Designing a minibinder against a methyl-accepting transducer domain

The target was a methyl-accepting transducer domain-containing protein from Gammaproteobacteria.

Target sequence: MSKQSDIIGSIVQTIRGIADQTNLLALNAAIEAARAGEHGRGFAVVADEVRSLAARTSQATVEIVEVVRKNHDLSTSAVTSMQSSLSRTGLGVELANEAGEVILEIQQGSRHVVDAISQFNSTLQLQ

Starting binder sequence: SYDGIIDEAQKAVELFDNPDMEAEFQAIKDRFDALKDAGSDDGMEYMKIVHDALALPIKYLQQ

Backbone model:
């Protein structure tokens, strides 16, 4: 789980790096295109489009990192809660088994009492 | 620099480990290398390559 989270994190960081570098390069390209006047108009359009894509990509990677981190924390909390629930269930099963053993002991003791009464009654009738 | 962007895109491709993405990136890299080998100063073509290099990992991240 942590290896997969590290890999996704690495991918997003790499994309952000590409976007940041591209944004600066495209800004410089747009400036140079503007200085070239009419000769740079087509280049300026492309540079501006690339700069816009880079800026949106950089912002999106920030948001993705936050979502991934939150999902990881939620998943970790869910696993911890499940482990606690399993532990409590196990204790419940053990307590139920112990209660069952006590019930059986009571049943055996009650049988002994009934047998003793029956034997006593039989003795009195003998006669 | 353009080289830096292509290098970072290569790293992203390696992390994805997806053959289709690798093929698409190789096409971008071939275009870049051809321009460099020709000594081209065509800024528009280099900028289109940069656009494609940035868009590629975004495309595969959305899948």
């Amino acid at each position: 789980m942590s290896k997969q989270s590290d890999i996704i994190g690495s991918i997003v960081q790499t994309i952000r790096g590409i976007a940041d570098q591209t944004n600066l390069l495209a800004l410089n390209a747009a400036i140079e295109a503007a200085r070239a006047g009419e000769h740079g108009r087509g280049f300026a359009v492309v540079a501006d489009e690339v700069r816009s894509l880079a800026a949106r990509t950089s912002q999106a990677t920030v948001e993705i990192v936050e979502v991934v981190r939150k999902n990881h924390d939620l998943s970790t909390s869910a696993v911890t809660s499940m482990q606690s629930s399993l532990s409590r269930t196990g204790l419940g099963v053990e307590l139920a088994n112990e209660a069952g053993e006590v019930i059986l002991e009571i049943q055996q003791g009650s049988r002994h009492v009934v047998d003793a009464i029956s034997q006593f009654n039989s003795t009195l009738q003998l006669q | 620099s353009y080289d830096g962007i292509i290098d970072e895109a290569q790293k992203a491709v390696e992390l994805f480990d997806n053959p289709d993405m690798e093929a698409e990136f190789q096409a971008i890299k071939d275009r870049f290398d051809a321009l460099k080998d020709a000594g081209s100063d065509d800024g528009m073509e280099y900028m289109k390559i940069v656009h494609d290099a940035l868009a590629l990992p975004i495309k595969y991240l959305q899948q």

All structures and binding effects here were computed, and experiments would be needed to confirm them.

The first mutant, Tyr2Leu/Leu61Asp, was made on the starting binder, the initial template. Tyr2 had rested on target Leu25, while Leu61 grazed target Ile11, Ile15 and Ile64. The pair was predicted to impair binding severely, and no reliable bound structure emerged. A charge beside those isoleucines was plausibly costly, though losing the aromatic ring may also have mattered.

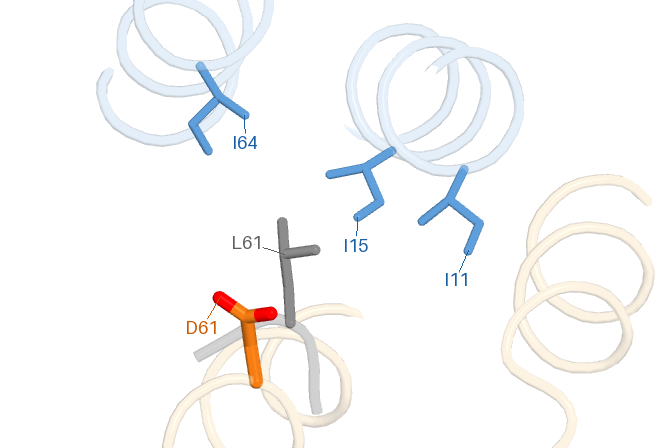
Leu61Asp overlaid on the template's pose near target Ile11, Ile15 and Ile64, with the old side chain gray, the new one orange and target residues blue. Each close-up shows one of several predicted models, with close polar atoms joined by dashes; the text goes by what most predictions agree on, which may be fewer bonds.

Met44Arg/His51Ala/Pro57Leu changed the binder's third helix, where Met44 met target Gly42, Phe43 and Val46, His51 met target Val50 and Leu53, and Pro57 met target Ile15. Predicted binding was essentially unchanged, and the template stayed. Arg44 lost target Val46, Ala51 only brushed its neighbors, and binder Leu54 lost target Ala19. However, Leu57 added target Ile18, and binder Phe16 and Met47 reached target Ile15 and Ala47, respectively. Gains and losses may have cancelled.

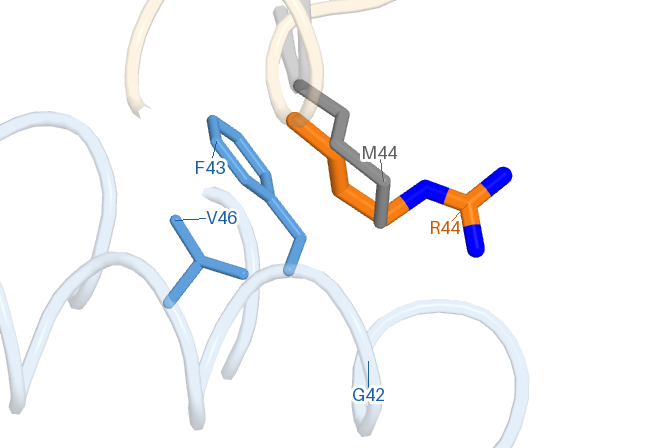
Met44Arg beside target Gly42, Phe43 and Val46.

Leu15Gly/Leu54Ala shortened two leucines. Leu15 had covered target Ser10 and Ile11, and Leu54 sat among target Ile18, Ala19, Thr22, Leu53, Ala54 and Thr57. A large predicted impairment of binding followed, with no dependable pose. Both substitutions removed hydrophobic surface, and glycine could also have weakened the first helix.

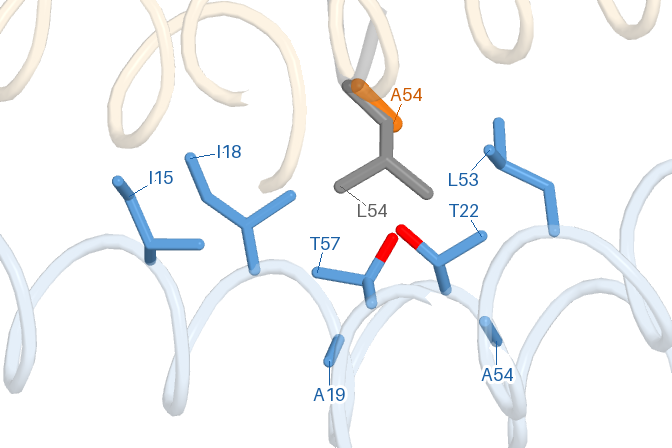
Leu54Ala amid target Ile18, Ala19, Thr22, Leu53, Ala54 and Thr57.

In Leu15Trp/Phe16Val/Ile58Ser, the original residues had touched target Ser10 and Ile11, target Ile11, and target Thr57, respectively. This mutant was predicted to impair binding greatly and could not be placed with confidence. Tryptophan may have crowded the site, or the smaller valine and serine may have left gaps.

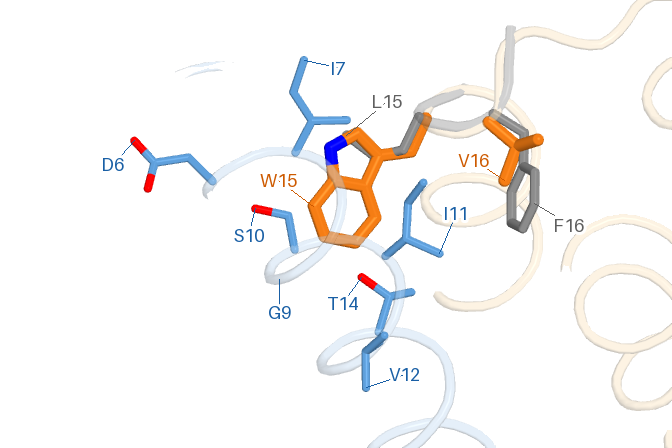
Leu15Trp and Phe16Val overlaid on the template's pose near target Ser10, Ile11 and Thr14.

Glu8Leu/Met44Trp replaced the glutamate lying against target Ile18 and the methionine on target Gly42, Phe43 and Val46. Predicted binding was sharply impaired, and the docking was uncertain. Added hydrophobicity evidently did not suffice, perhaps because a rigid indole fitted poorly where a flexible chain had been.

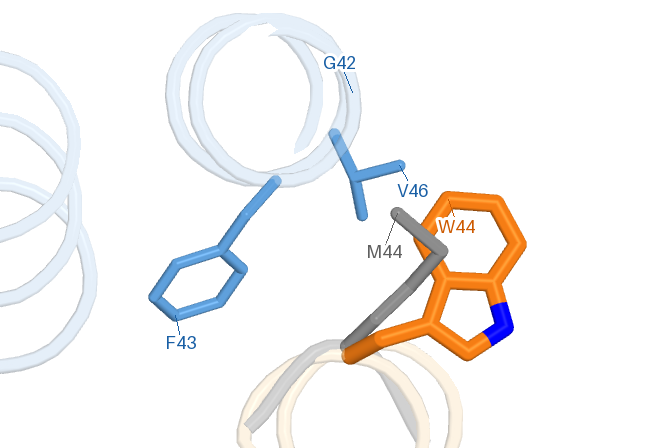
Met44Trp overlaid on the template's pose beside target Gly42, Phe43 and Val46.

Met44Ile/His51Met altered the same methionine along with the histidine on target Val50 and Leu53. Together they were predicted to impair binding, and no trustworthy complex formed. Isoleucine branches at its beta carbon, close to the backbone, and may have lacked methionine's reach, although Met51 could equally have been responsible.

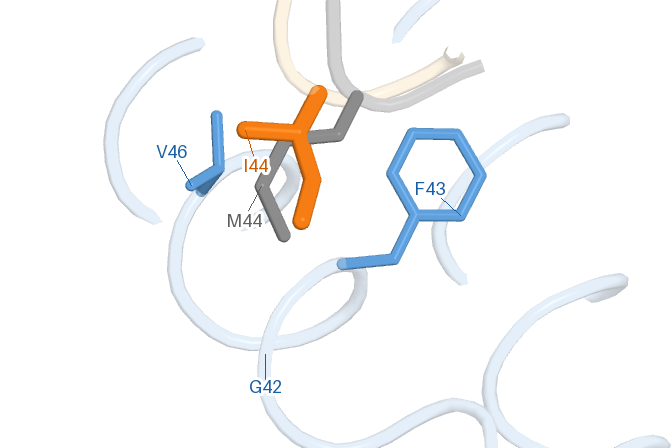
Met44Ile beside target Gly42, Phe43 and Val46.

Next came Ala9Met/Met47Ile. Ala9 had only skimmed target Ile18, whereas Met47 nestled among target Ala26, Phe43, Val46 and Val50. The combination was predicted to impair binding heavily, leaving the pose unresolved. Either a bulkier residue at 9 or a branched one at 47 could have disturbed the fit.

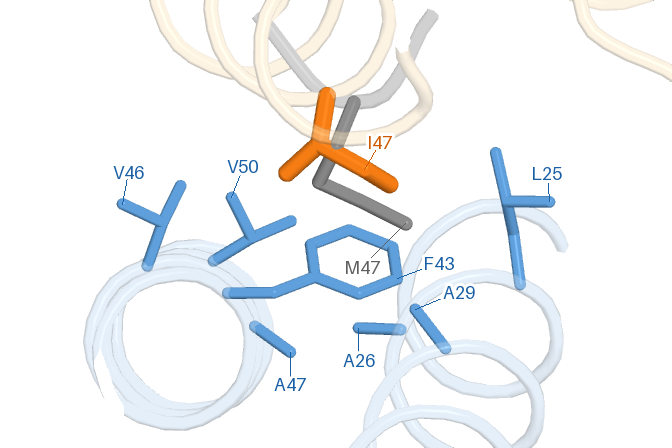
Met47Ile among target Ala26, Phe43, Val46 and Val50.

Ile5Val/Phe16Glu affected the first helix, where Ile5 lay on target Gln21, Thr22 and Leu25, and Phe16 on target Ile11. A severe impairment of binding was predicted, without a credible bound arrangement. Valine removed just one carbon, so the carboxylate facing an isoleucine was the likelier, though unproven, cause.

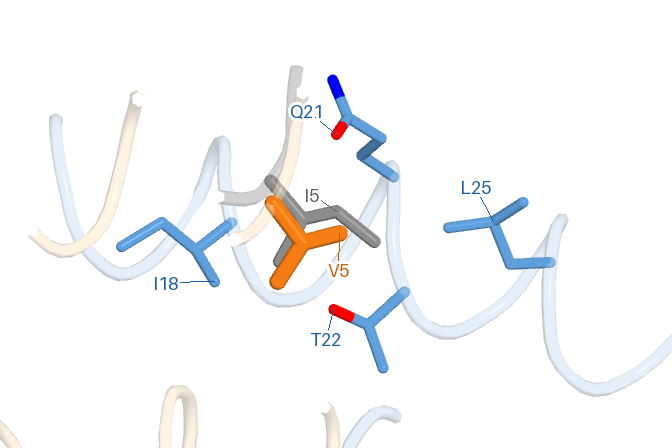
Ile5Val near target Ile18, Gln21, Thr22 and Leu25.

Tyr2Ala/Ile5Trp/Leu54Ile changed both binder residues touching target Leu25, plus the leucine set between target Ile18, Thr22 and Leu53. It was predicted to impair binding strongly and had no well-defined pose. Lost packing at 2, excess bulk at 5 and shifted branching at 54 were all possible explanations.

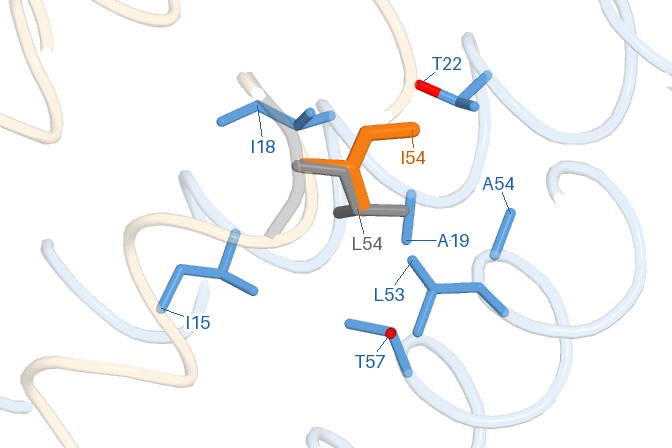
Leu54Ile overlaid on the template's pose among target Ile18, Thr22, Leu53 and Thr57.

Met47Ile was then tested alone, at the site bounded by target Ala26, Phe43, Val46 and Val50. By itself it was predicted to impair binding drastically, with no reliable placement, so it could account for the earlier Ala9Met/Met47Ile result. Because both side chains are hydrophobic and similar in volume, shape was the probable issue: methionine can thread between helices where isoleucine cannot.

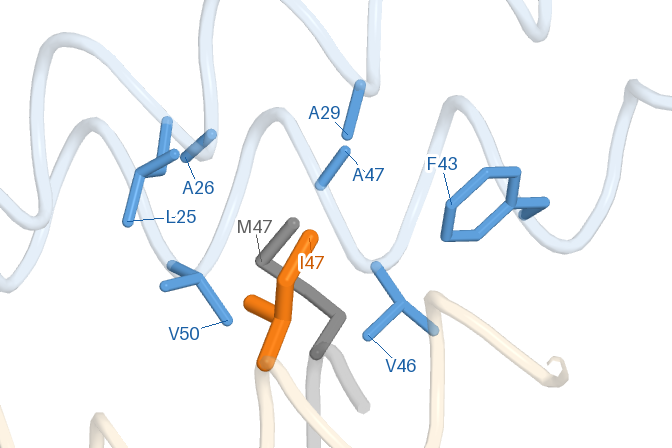
Met47Ile surrounded by target Leu25, Ala26, Phe43, Val46 and Val50.

Ile5Ala/Glu8Asp/Leu61Met involved the isoleucine on target Gln21, Thr22 and Leu25, the glutamate on target Ile18, and the leucine near target Ile11, Ile15 and Ile64. Binding was predicted to be greatly impaired, and the complex was poorly determined. Shortening the side chains at 5 and 8 may have loosened the first helix's hold.

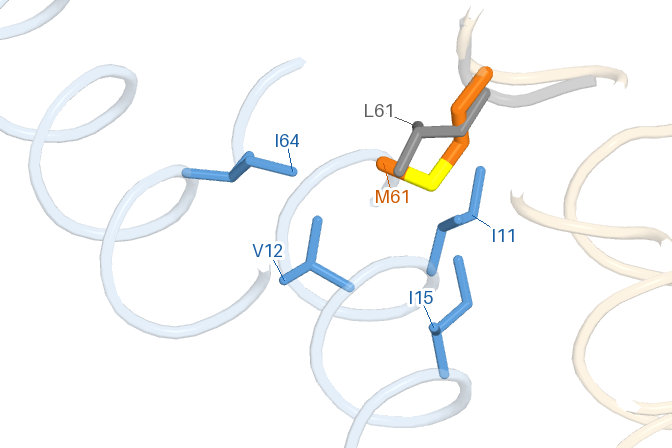
Leu61Met overlaid on the template's pose near target Ile11, Ile15 and Ile64.

Met44Glu was a single substitution facing target Gly42, Phe43 and Val46. It was predicted to improve binding and became the template. Glu44 kept those contacts, while binder Met47 gained target Leu25 and binder Lys48 gained target Val46. Glutamate's methylenes could preserve the packing with the carboxylate left exposed to water, although the contacts did not show why the charge would help.

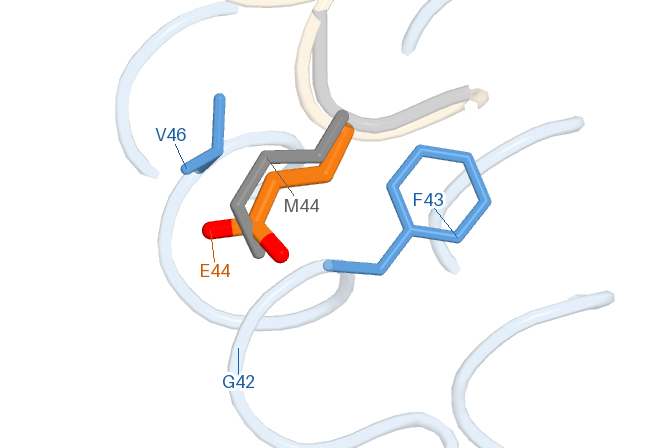
Met44Glu against target Gly42, Phe43 and Val46.

On this template, Glu44Val/Pro57Leu replaced the new glutamate on target Gly42, Phe43 and Val46 and the proline on target Ile15. The mutant was predicted to impair binding. Val44 retained only target Phe43, binder Lys48 lost target Val46, and binder Leu54 lost target Ala19. Leu57 again added target Ile18, and binder Ala12 reached target Thr14. Since Pro57Leu had appeared in a neutral mutant, suspicion fell mainly on the short, branched valine.

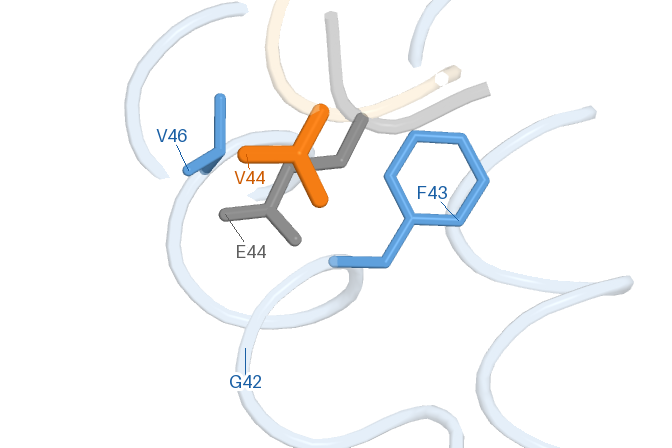
Glu44Val beside target Gly42, Phe43 and Val46.

Tyr2Trp/Glu8Asn/Gly43Phe altered the binder's contacts with target Leu25 and Ile18, along with a glycine that lightly touched target Phe43. The prediction was a large impairment of binding, with no convincing pose. The bigger aromatic groups may have clashed, or asparagine may have been too short.

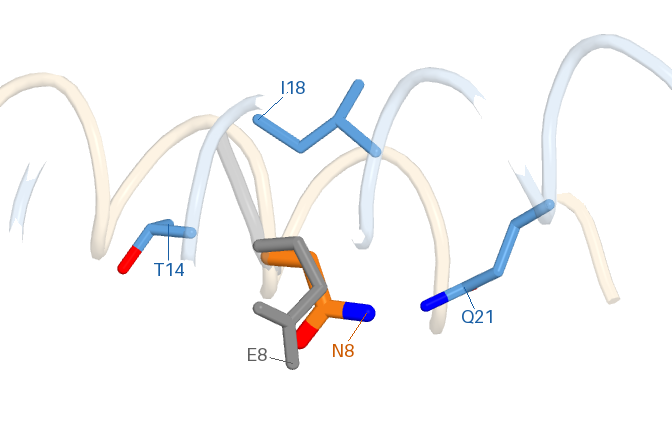
Glu8Asn overlaid on the template's pose near target Thr14, Ile18 and Gln21.

Ile6Met/Glu22Ala changed residues in the binder's first and second helices, neither in steady contact with the target. The pair was predicted to improve binding and was carried forward in the template. The new residues made no lasting target contact either, so the interface did not explain the gain. An effect on the binder's own fold was possible.

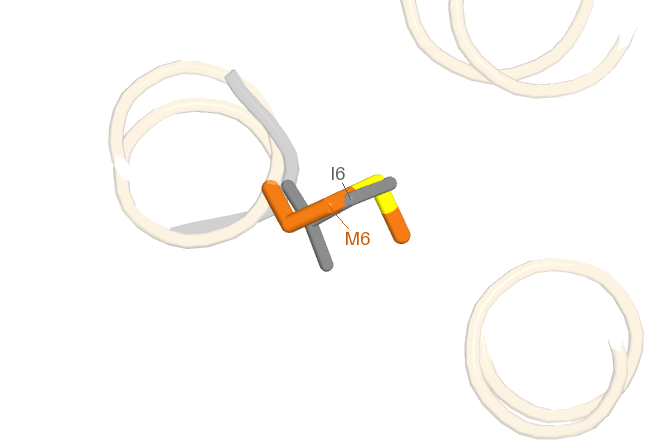
Ile6Met, with no target residue close enough to be drawn.

Gly43Ala/His51Asn/Leu54Ile modified the glycine near target Phe43, the histidine on target Val50 and Leu53, and the leucine spanning target Ile18, Thr22 and Thr57. These were predicted to impair binding severely, and the pose was indeterminate. Leu54Ile had now appeared in two strongly impaired mutants, suggesting that leucine's shape mattered, but it was never tested alone.

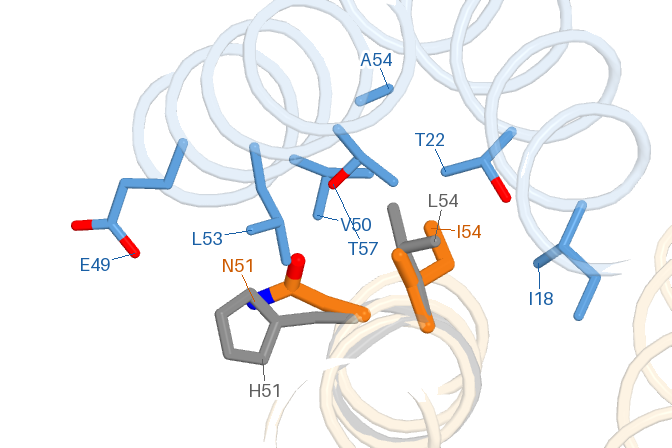
Leu54Ile and His51Asn overlaid on the template's pose near target Ile18, Thr22, Val50, Leu53 and Thr57.

In Glu8Lys/Glu45Ala/Ile58Leu, Glu8 had lain on target Ile18, Glu45 had no steady target contact, and Ile58 had touched target Thr57. This mutant was predicted to improve binding and became the template. Lys8 lay along target Gly17 and Ile18 and hydrogen-bonded to target Gln21, as did the backbone of binder Ser1. Leu58 kept target Thr57, and Ala45 stayed out of steady contact. Lysine's long hydrocarbon stem and polar tip seemed suited to this mixed surface, though the credit could not be divided among the substitutions.

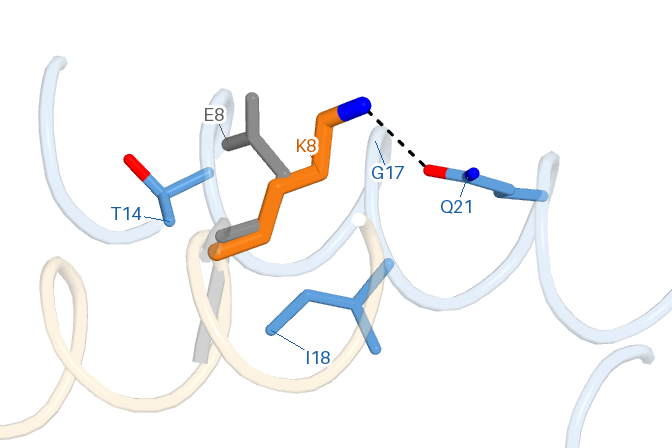
Glu8Lys beside target Gly17, Ile18 and Gln21.

That template was the best design overall. It carried Ile6Met/Glu8Lys/Glu22Ala/Met44Glu/Glu45Ala/Ile58Leu, had a confidently modelled interface, and was predicted to bind far better than the starting binder.

Final binder sequence: SYDGIMDKAQKAVELFDNPDMAAEFQAIKDRFDALKDAGSDDGEAYMKIVHDALALPLKYLQQ

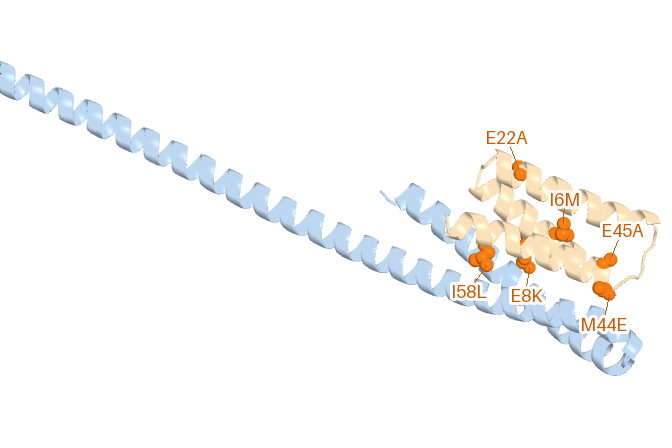
The whole final complex, with the target pale blue, the binder pale orange and the side chains that differ from the start as orange spheres.

The predictions favored a binder laying its first and third helices along a largely hydrophobic helical face. Binder Met47, among target Leu25, Ala26, Phe43, Val46 and Val50, and binder Leu54, among target Ile18, Thr22 and Leu53, formed the center. Binder Tyr2 and Ile5 covered target Leu25, while binder Leu15, Phe16, Pro57 and Leu61 covered the patch around target Ile11 and Ile15. Flexible, unbranched, charged side chains were favored at binder positions 44 and 8: glutamate against target Gly42, Phe43 and Val46, and lysine reaching target Gln21.

The clearest substitution to avoid was isoleucine at binder position 47. On weaker evidence from combined substitutions, the predictions also disfavored beta-branching at 44 and 54, shortening the hydrophobic anchors, adding bulky aromatics to the interface, and placing acidic residues against the target's isoleucine patch.